Mutating a minibinder against a Fluviicola acetyltransferase

The target is a GCN5-related N-acetyltransferase from Fluviicola.

Target sequence: MNQNQVNIRKYEAADHNACMDAFKTNVPKYFTLEEVNEYEQFLAKLDNPEVLDNPLYYVMELENKFIGCGGIGEKEGIDGIPSITFVWGMVHNESHKKGFGEQLLQFRLGEIKLHFPTKKVILDTTQFSYTFFAKYGFKTLKITENGYGEGMHRYDMVLDESSKS

Starting binder: DDDDDEDDALMRALRRFMMELDEFGGGFFDDEEDFESFMKFLRRLAKRARRRNAAARRSMREQLREMSKAPFLTDSQRRRLLEMADELADR

Here is the predicted structure of the unmutated complex.
Amino acid sequence: MNQNQVNIRKYEAADHNACMDAFKTNVPKYFTLEEVNEYEQFLAKLDNPEVLDNPLYYVMELENKFIGCGGIGEKEGIDGIPSITFVWGMVHNESHKKGFGEQLLQFRLGEIKLHFPTKKVILDTTQFSYTFFAKYGFKTLKITENGYGEGMHRYDMVLDESSKS
Amino acid sequence: DDDDDEDDALMRALRRFMMELDEFGGGFFDDEEDFESFMKFLRRLAKRARRRNAAARRSMREQLREMSKAPFLTDSQRRRLLEMADELADR
């Protein structure tokens, strides 16, 4: 019985309410009400078949139960070059302990290699978490002391080129 | 005010870090030294809140208590966050 096996698939319009429910379990803890509206507008664009340049978005399920979602999109890097990054990743509050976020991260890295094999993959994070992303092949390009405010440093990171297309 | 804007940016960044923690679980704190560094940062924020006003102290206490509910924390880590929150109530 493969009870720890997640299924990750492309987001479909039928997933809208499950994604919004998962997002709302993180409000007010992590998101503002403005961010709730921003996320719903993001999903509305994904739901509209007339919108042709949407980011790629995915849903993660375990035994047909929604447990998380997240996607990949474009972002301008510190060098001014359009690059790929992670967008709107979340795991349902009841599912946080099971390594599902890491599985979704690894899946998204694979999708980036498939769809954007020549683009840089970037993120920014803190001094508390950059070592985690280093385990998945990210290296630090730049550290900005107090980049998020006093005592919270910004680590701009890029996926190592050995992670080939 | 610029100082209020910087405080808001710092709290947004802290919330963003907490979201990464929830998404990726306890993997961030595999090294206990990383947790200690985070606690040192939180203690600085708590001292800042104590010096500002009662509303800042209450807000920081509430955030520490919410952080303590994260399911990936060890019992020891959870207790240390709650102890810090309790110290704000006394001051």
């Amino acid at each position: 019985m493969n009870q720890n096996q997640v299924n990750i698939r492309k987001y479909e319009a039928a997933d809208h309410n499950a994604c919004m429910d998962a997002f709302k379990t993180n409000v007010p803890k992590y998101f503002t009400l403005e961010e709730v509206n921003e996320y719903e507008q993001f999903l509305a664009k994904l739901d509209n078949p007339e919108v042709l340049d949407n980011p790629l978005y995915y849903v993660m399920e375990l035994e047909n139960k929604f447990i998380g979602c997240g996607g990949i999109g474009e972002k301008e890097g510190i060098d001014g070059i359009p690059s790929i990054t992670f967008v709107w990743g979340m795991v349902h509050n009841e599912s946080h302990k099971k390594g599902f976020g890491e599985q979704l991260l690894q899946f998204r890295l694979g999708e980036i290699k498939l769809h954007f094999p020549t683009k840089k993959v970037i993120l920014d994070t803190t001094q508390f978490s950059y070592t985690f992303f280093a385990k998945y092949g990210f290296k630090t390009l730049k550290i900005t002391e107090n980049g998020y405010g006093e005592g919270m440093h910004r680590y701009d990171m890029v996926l190592d080129e050995s992670s080939k297309s | 005010d610029d100082d209020d804007d910087e405080d808001d940016a710092l709290m947004r960044a802290l919330r963003r870090f907490m979201m990464e923690l929830d998404e990726f679980g306890g993997g961030f704190f595999d090294d206990e030294e990383d947790f200690e560094s985070f606690m040192k940062f939180l203690r600085r924020l708590a001292k800042r809140a104590r010096r500002r006003n009662a509303a800042a102290r209450r807000s920081m206490r509430e955030q520490l208590r919410e952080m303590s509910k994260a399911p990936f924390l060890t019992d020891s880590q959870r207790r240390r966050l709650l102890e810090m929150a309790d110290e704000l109530a006394d001051r």

All structures and binding changes here are computed, not measured.

What do the binder mutations M19V and E23S do to the starting design, our first incumbent? Met19 rests against the target's Tyr30 and Phe31, while Glu23 touches Gly89 and forms a salt bridge with Arg108.

Prediction: The pair is deleterious. Val19 keeps both aromatic neighbors, but Ser23, short and uncharged, loses Gly89 and Arg108. The missing salt bridge is a plausible cause.

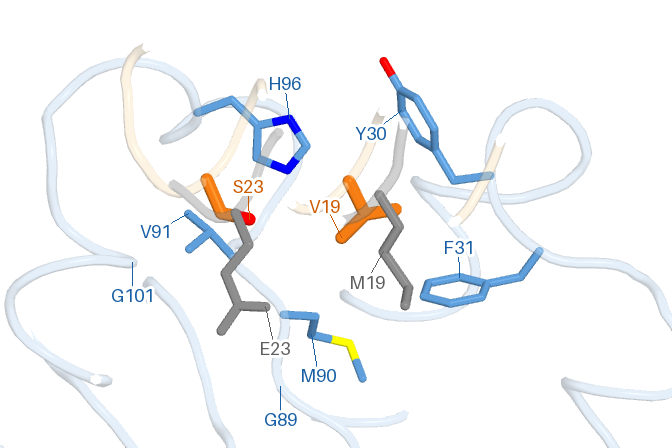
E23S and M19V near target Tyr30, Phe31 and Gly89, with old side chains gray, new ones orange and target residues blue. Only one of the repeated predictions is pictured each time, with dashes for its possible hydrogen bonds; the text goes by what most predictions agree on, which may be fewer bonds.

How do L10V and M19L fare? Both lie in the binder's first helix, where Leu10 contacts target Gly149 and Met19 meets Tyr30 and Phe31.

Prediction: Together they are beneficial, and both join the incumbent. Val10 keeps Gly149, while Leu19 retains Phe31 and trades Tyr30 for Val27. Leucine may fit this hydrophobic patch better, though either mutation could be responsible.

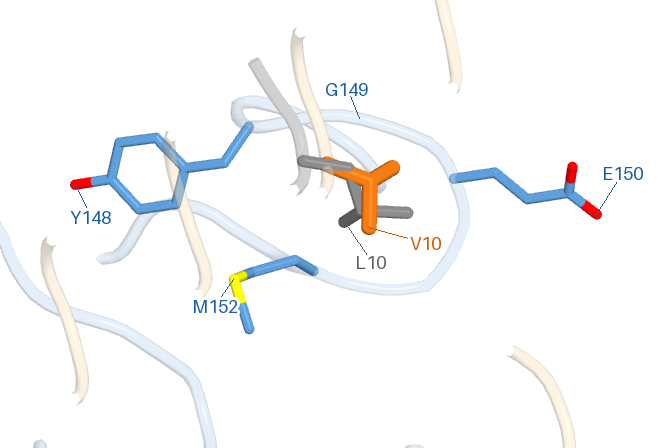
L10V beside target Tyr148, Gly149, Glu150 and Met152.

What about E66D and K69E in the third helix? Glu66 grazes target Pro28, Lys29 and Tyr30, and Lys69 has no lasting contact.

Prediction: The effect is deleterious. Asp66 settles against Lys29 and Glu69 stays free. Elsewhere, binder Phe17 loses target Thr126 and binder Asp22 loses a backbone hydrogen bond to His96, but no clear cause emerges.

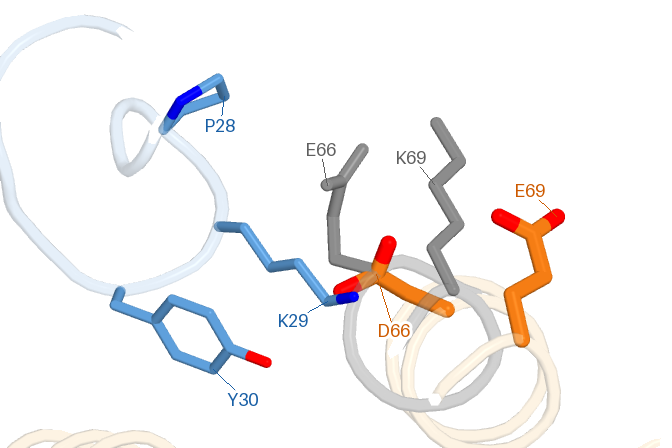
E66D and K69E, shown with target Pro28, Lys29 and Tyr30.

Do Q63L and P71S change anything? Gln63 lies against target Tyr30. Pro71, in a loop, contacts His96 and Lys97, with a backbone hydrogen bond to the latter.

Prediction: They are neutral, so the incumbent stays. Leu63 adds a backbone hydrogen bond to Tyr30, while Ser71 only brushes the target. Gain and loss may cancel, or both may be minor.

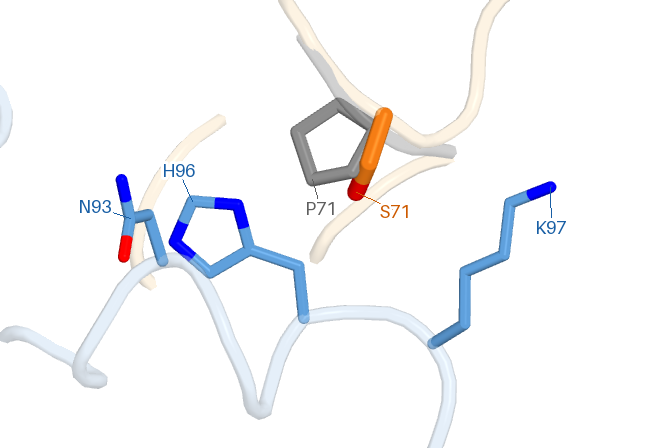
P71S near target Asn93, His96 and Lys97.

What happens with S37D and P71R? Ser37, in the second helix, skims target Phe128, and Pro71 sits against His96 and Lys97.

Prediction: This trial comes out neutral, and neither mutation is kept. Asp37 still skims Phe128, and Arg71 only grazes Asn93. Two replacements without an evident penalty suggest that the proline's contacts are dispensable.

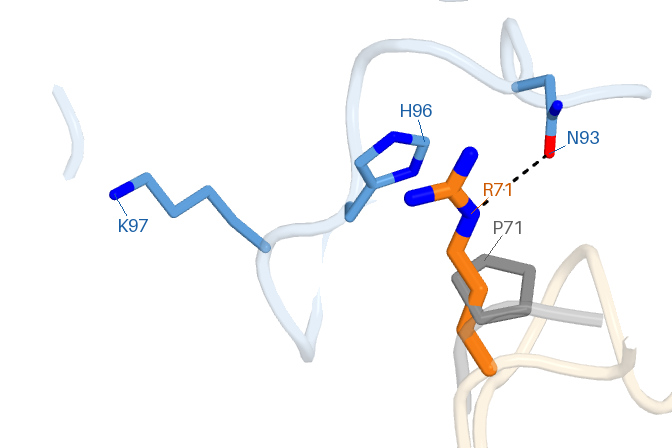
P71R with target Asn93, His96 and Lys97.

How does the second helix respond to F41H and R44D? Phe41 nestles against target Phe128, Gly151 and Met152, while Arg44 has no persistent partner in the incumbent.

Prediction: The change is deleterious, and the binder shifts on the target. His41 touches Gln127 and Phe128 but leaves Gly151 and Met152, and Asp44 finds no partner. A smaller, polar ring may suit this nonpolar site poorly, although the charge reversal could also matter.

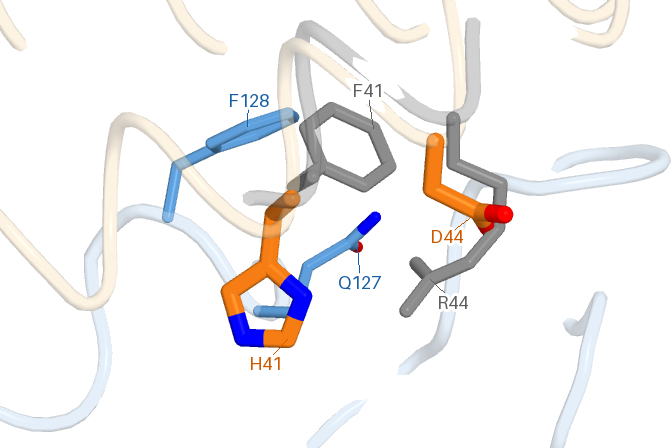
F41H and R44D near target Gln127 and Phe128, with the old binder overlaid on the new pose.

What follows from A9V and F24L in the first helix? Ala9 lightly meets target Tyr148, whereas Phe24 is surrounded by Gly101, Leu105, Phe132 and Phe133.

Prediction: The combination is strongly deleterious. Val9 makes firmer contact with Tyr148, but Leu24 retains only Phe132. Leucine is probably too small to fill the pocket that the aromatic ring occupies.

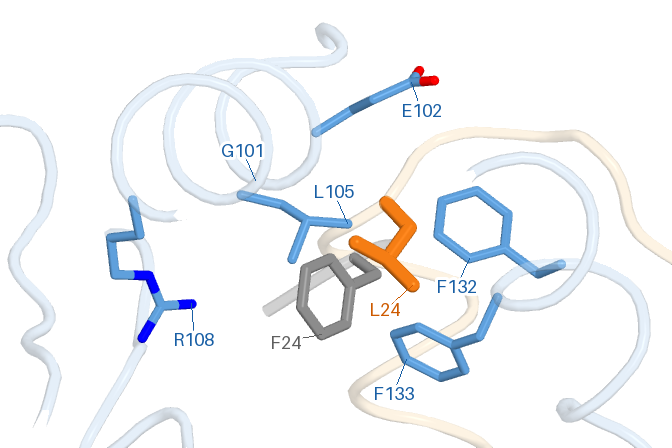
F24L among target Gly101, Leu105, Phe132 and Phe133.

And F17L with D30E? Phe17 leans on target Thr126 and Phe128, while Asp30, in a loop, pairs with Lys135.

Prediction: The result is neutral, leaving the incumbent in place. Leu17 keeps Phe128 but not Thr126, and Glu30 scarcely reaches Lys135. Neither the ring nor this salt bridge appears essential.

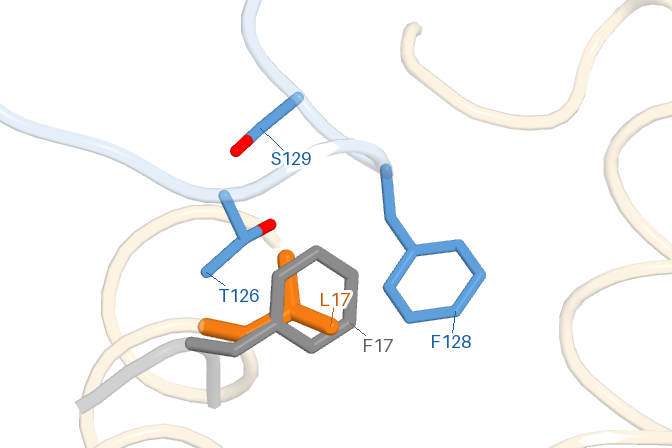
F17L beside target Thr126, Phe128 and Ser129.

Where do E23R and F41M lead? Glu23 contacts target Gly89 and Met90 and pairs with Arg108. Phe41 sits against Phe128, Gly151 and Met152.

Prediction: These mutations are strongly deleterious. Met41 preserves all three neighbors. Arg23 hydrogen-bonds to the Gly89 backbone and touches Met90 and Val91, but the salt bridge is gone. Putting a positive charge near Arg108 is the likelier problem.

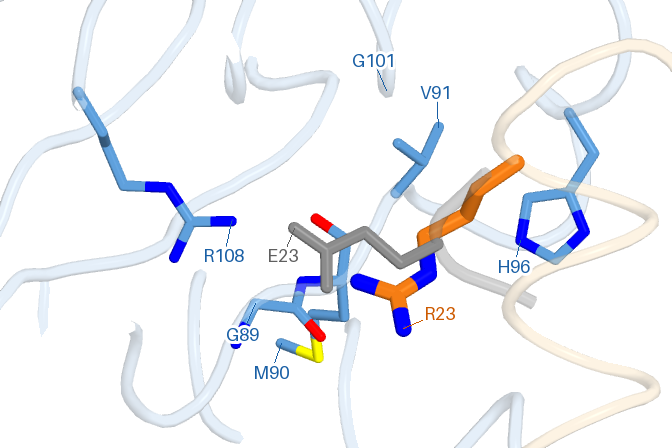
E23R with target Gly89, Met90, Val91 and Arg108.

What is the effect of L14I and E66R? Both original residues touch the target only lightly, Leu14 at Met152 and Glu66 along Pro28 to Tyr30.

Prediction: It is deleterious. Ile14 still brushes Met152, and Arg66 grazes Asn26 instead. These faint contacts do not explain the result.

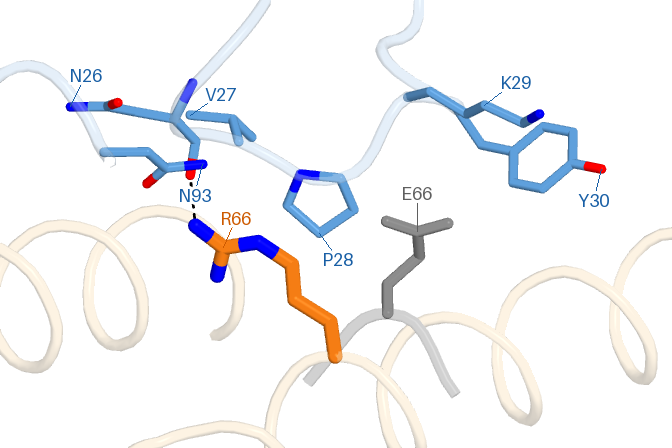
E66R near the target stretch from Asn26 to Tyr30.

How do V10I and E20W compare with the incumbent? Val10 contacts target Gly149, and Glu20 hydrogen-bonds to Thr125 and Ser129.

Prediction: The variant is deleterious. Ile10 loses steady contact, while Trp20 rests on Phe133 without either hydrogen bond. Binder Arg16 also loses its salt bridge to Asp124. Nonpolar contact alone may not be enough at position 20.

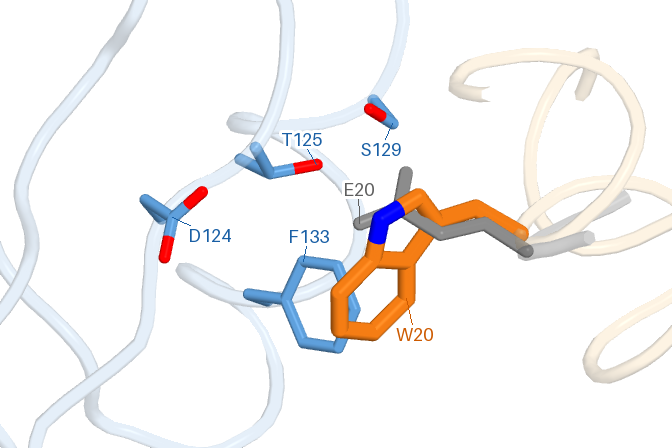
E20W among target Asp124, Thr125, Ser129 and Phe133.

What do E23H and F41W bring? They replace the glutamate paired with target Arg108 and the phenylalanine lying against Phe128, Gly151 and Met152.

Prediction: The outcome is strongly deleterious. Trp41 keeps those neighbors, and His23 reaches Met90, Val91 and His96 but not Arg108. Serine, arginine and histidine all forfeit that salt bridge, which points to a need for the acid, though each comes with a second mutation.

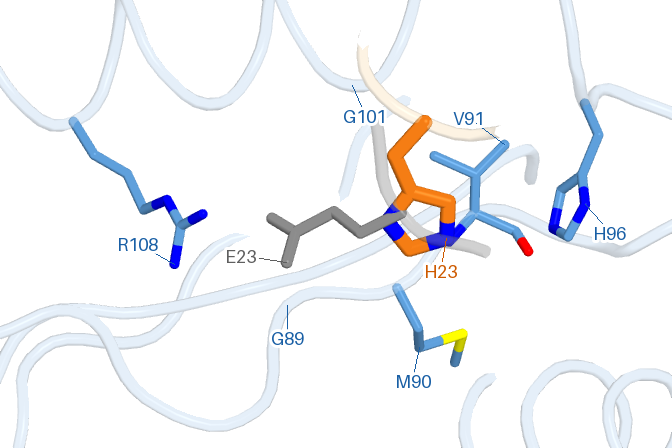
E23H with target Met90, Val91, His96 and Arg108.

What if the first helix takes E6N and E20R? Glu6 hydrogen-bonds to the backbone of target Glu150, bringing two negative charges close. Glu20 bonds to Thr125 and Ser129.

Prediction: The pair is beneficial and is carried forward. Asn6 keeps the hydrogen bond without the like-charge clash. Arg20 lies against Phe133 and bonds to the backbone of Asp124, although binder Arg16 loses its salt bridge there. Relieved repulsion and arginine's mix of polar and nonpolar contact could both contribute.

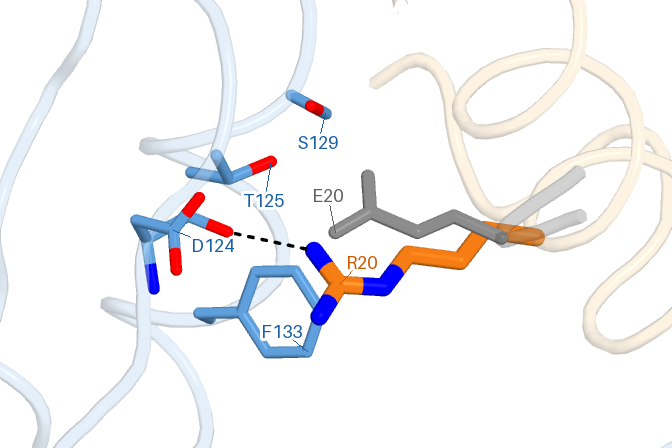
E20R among target Asp124, Thr125, Ser129 and Phe133.

How do L19V and R20L play out? In this incumbent, Leu19 touches target Tyr30 and Phe31, and Arg20 spans Phe133 and the Asp124 backbone.

Prediction: They prove deleterious. Val19 keeps its neighbors and adds Val27, while Leu20 holds Phe133 but loses the hydrogen bond. As with tryptophan, the missing polar contact may be costly. Valine, which favors helices less than leucine does, could share the blame.

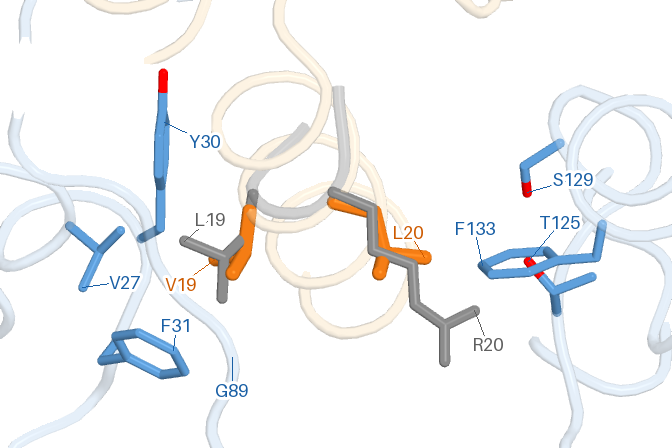
L19V and R20L near target Val27, Tyr30, Phe31 and Phe133.

What comes of D22H and G27S? Asp22, in the first helix, contacts target Tyr30, and Gly27, in the following loop, only skims Phe132.

Prediction: The effect is beneficial, and both mutations are kept. His22 meets Asn26, while Ser27 rests on Phe132 and hydrogen-bonds to Glu102. Binder Asp30 also gains a salt bridge with Lys98. Serine's hydroxyl offers a bond that glycine cannot, but its share of the gain is unknown.

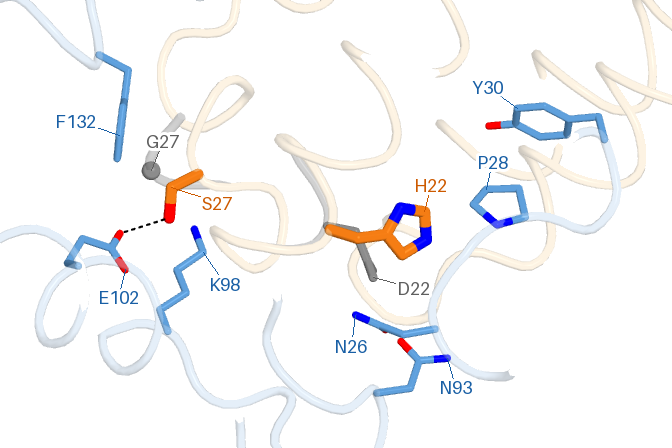
D22H and G27S near target Asn26, Tyr30, Glu102 and Phe132.

The best design carries E6N, L10V, M19L, E20R, D22H and G27S. It is predicted to be far better than the start, with a confidently modelled interface.

Final binder: DDDDDNDDAVMRALRRFMLRLHEFGGSFFDDEEDFESFMKFLRRLAKRARRRNAAARRSMREQLREMSKAPFLTDSQRRRLLEMADELADR

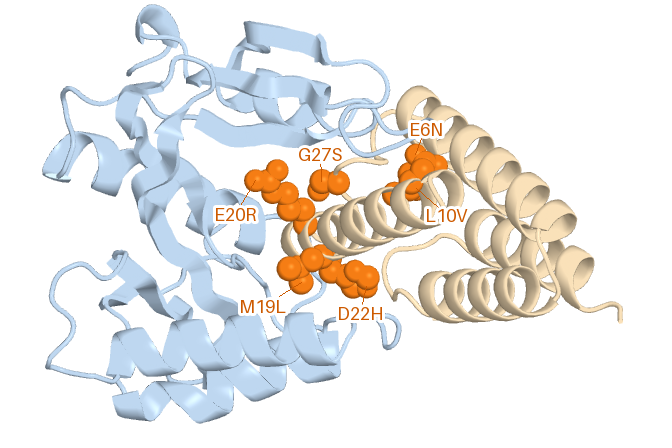
The final complex, with the target pale blue, the binder pale orange and the changed side chains as orange spheres.

So what does this target want? Because the mutations come in pairs, single-position lessons are inferences. The predictions most clearly favor glutamate at binder position 23, paired with target Arg108, and phenylalanine at 24, filling the pocket by Leu105, Phe132 and Phe133. They also favor leucine at 19 against Val27 and Phe31, phenylalanine at 41 against Phe128 and Met152, and arginine at 20, which combines a hydrogen bond with nonpolar contact.

Around that core, the favored design has an uncharged hydrogen bonder at 6, valine at 10, histidine at 22 and a small polar residue at 27. Positions 17, 30, 37, 63 and 71 look more tolerant. The predictions argue against removing the acid at 23, shrinking 24, placing a polar ring at 41, or relying on hydrophobic bulk at 20.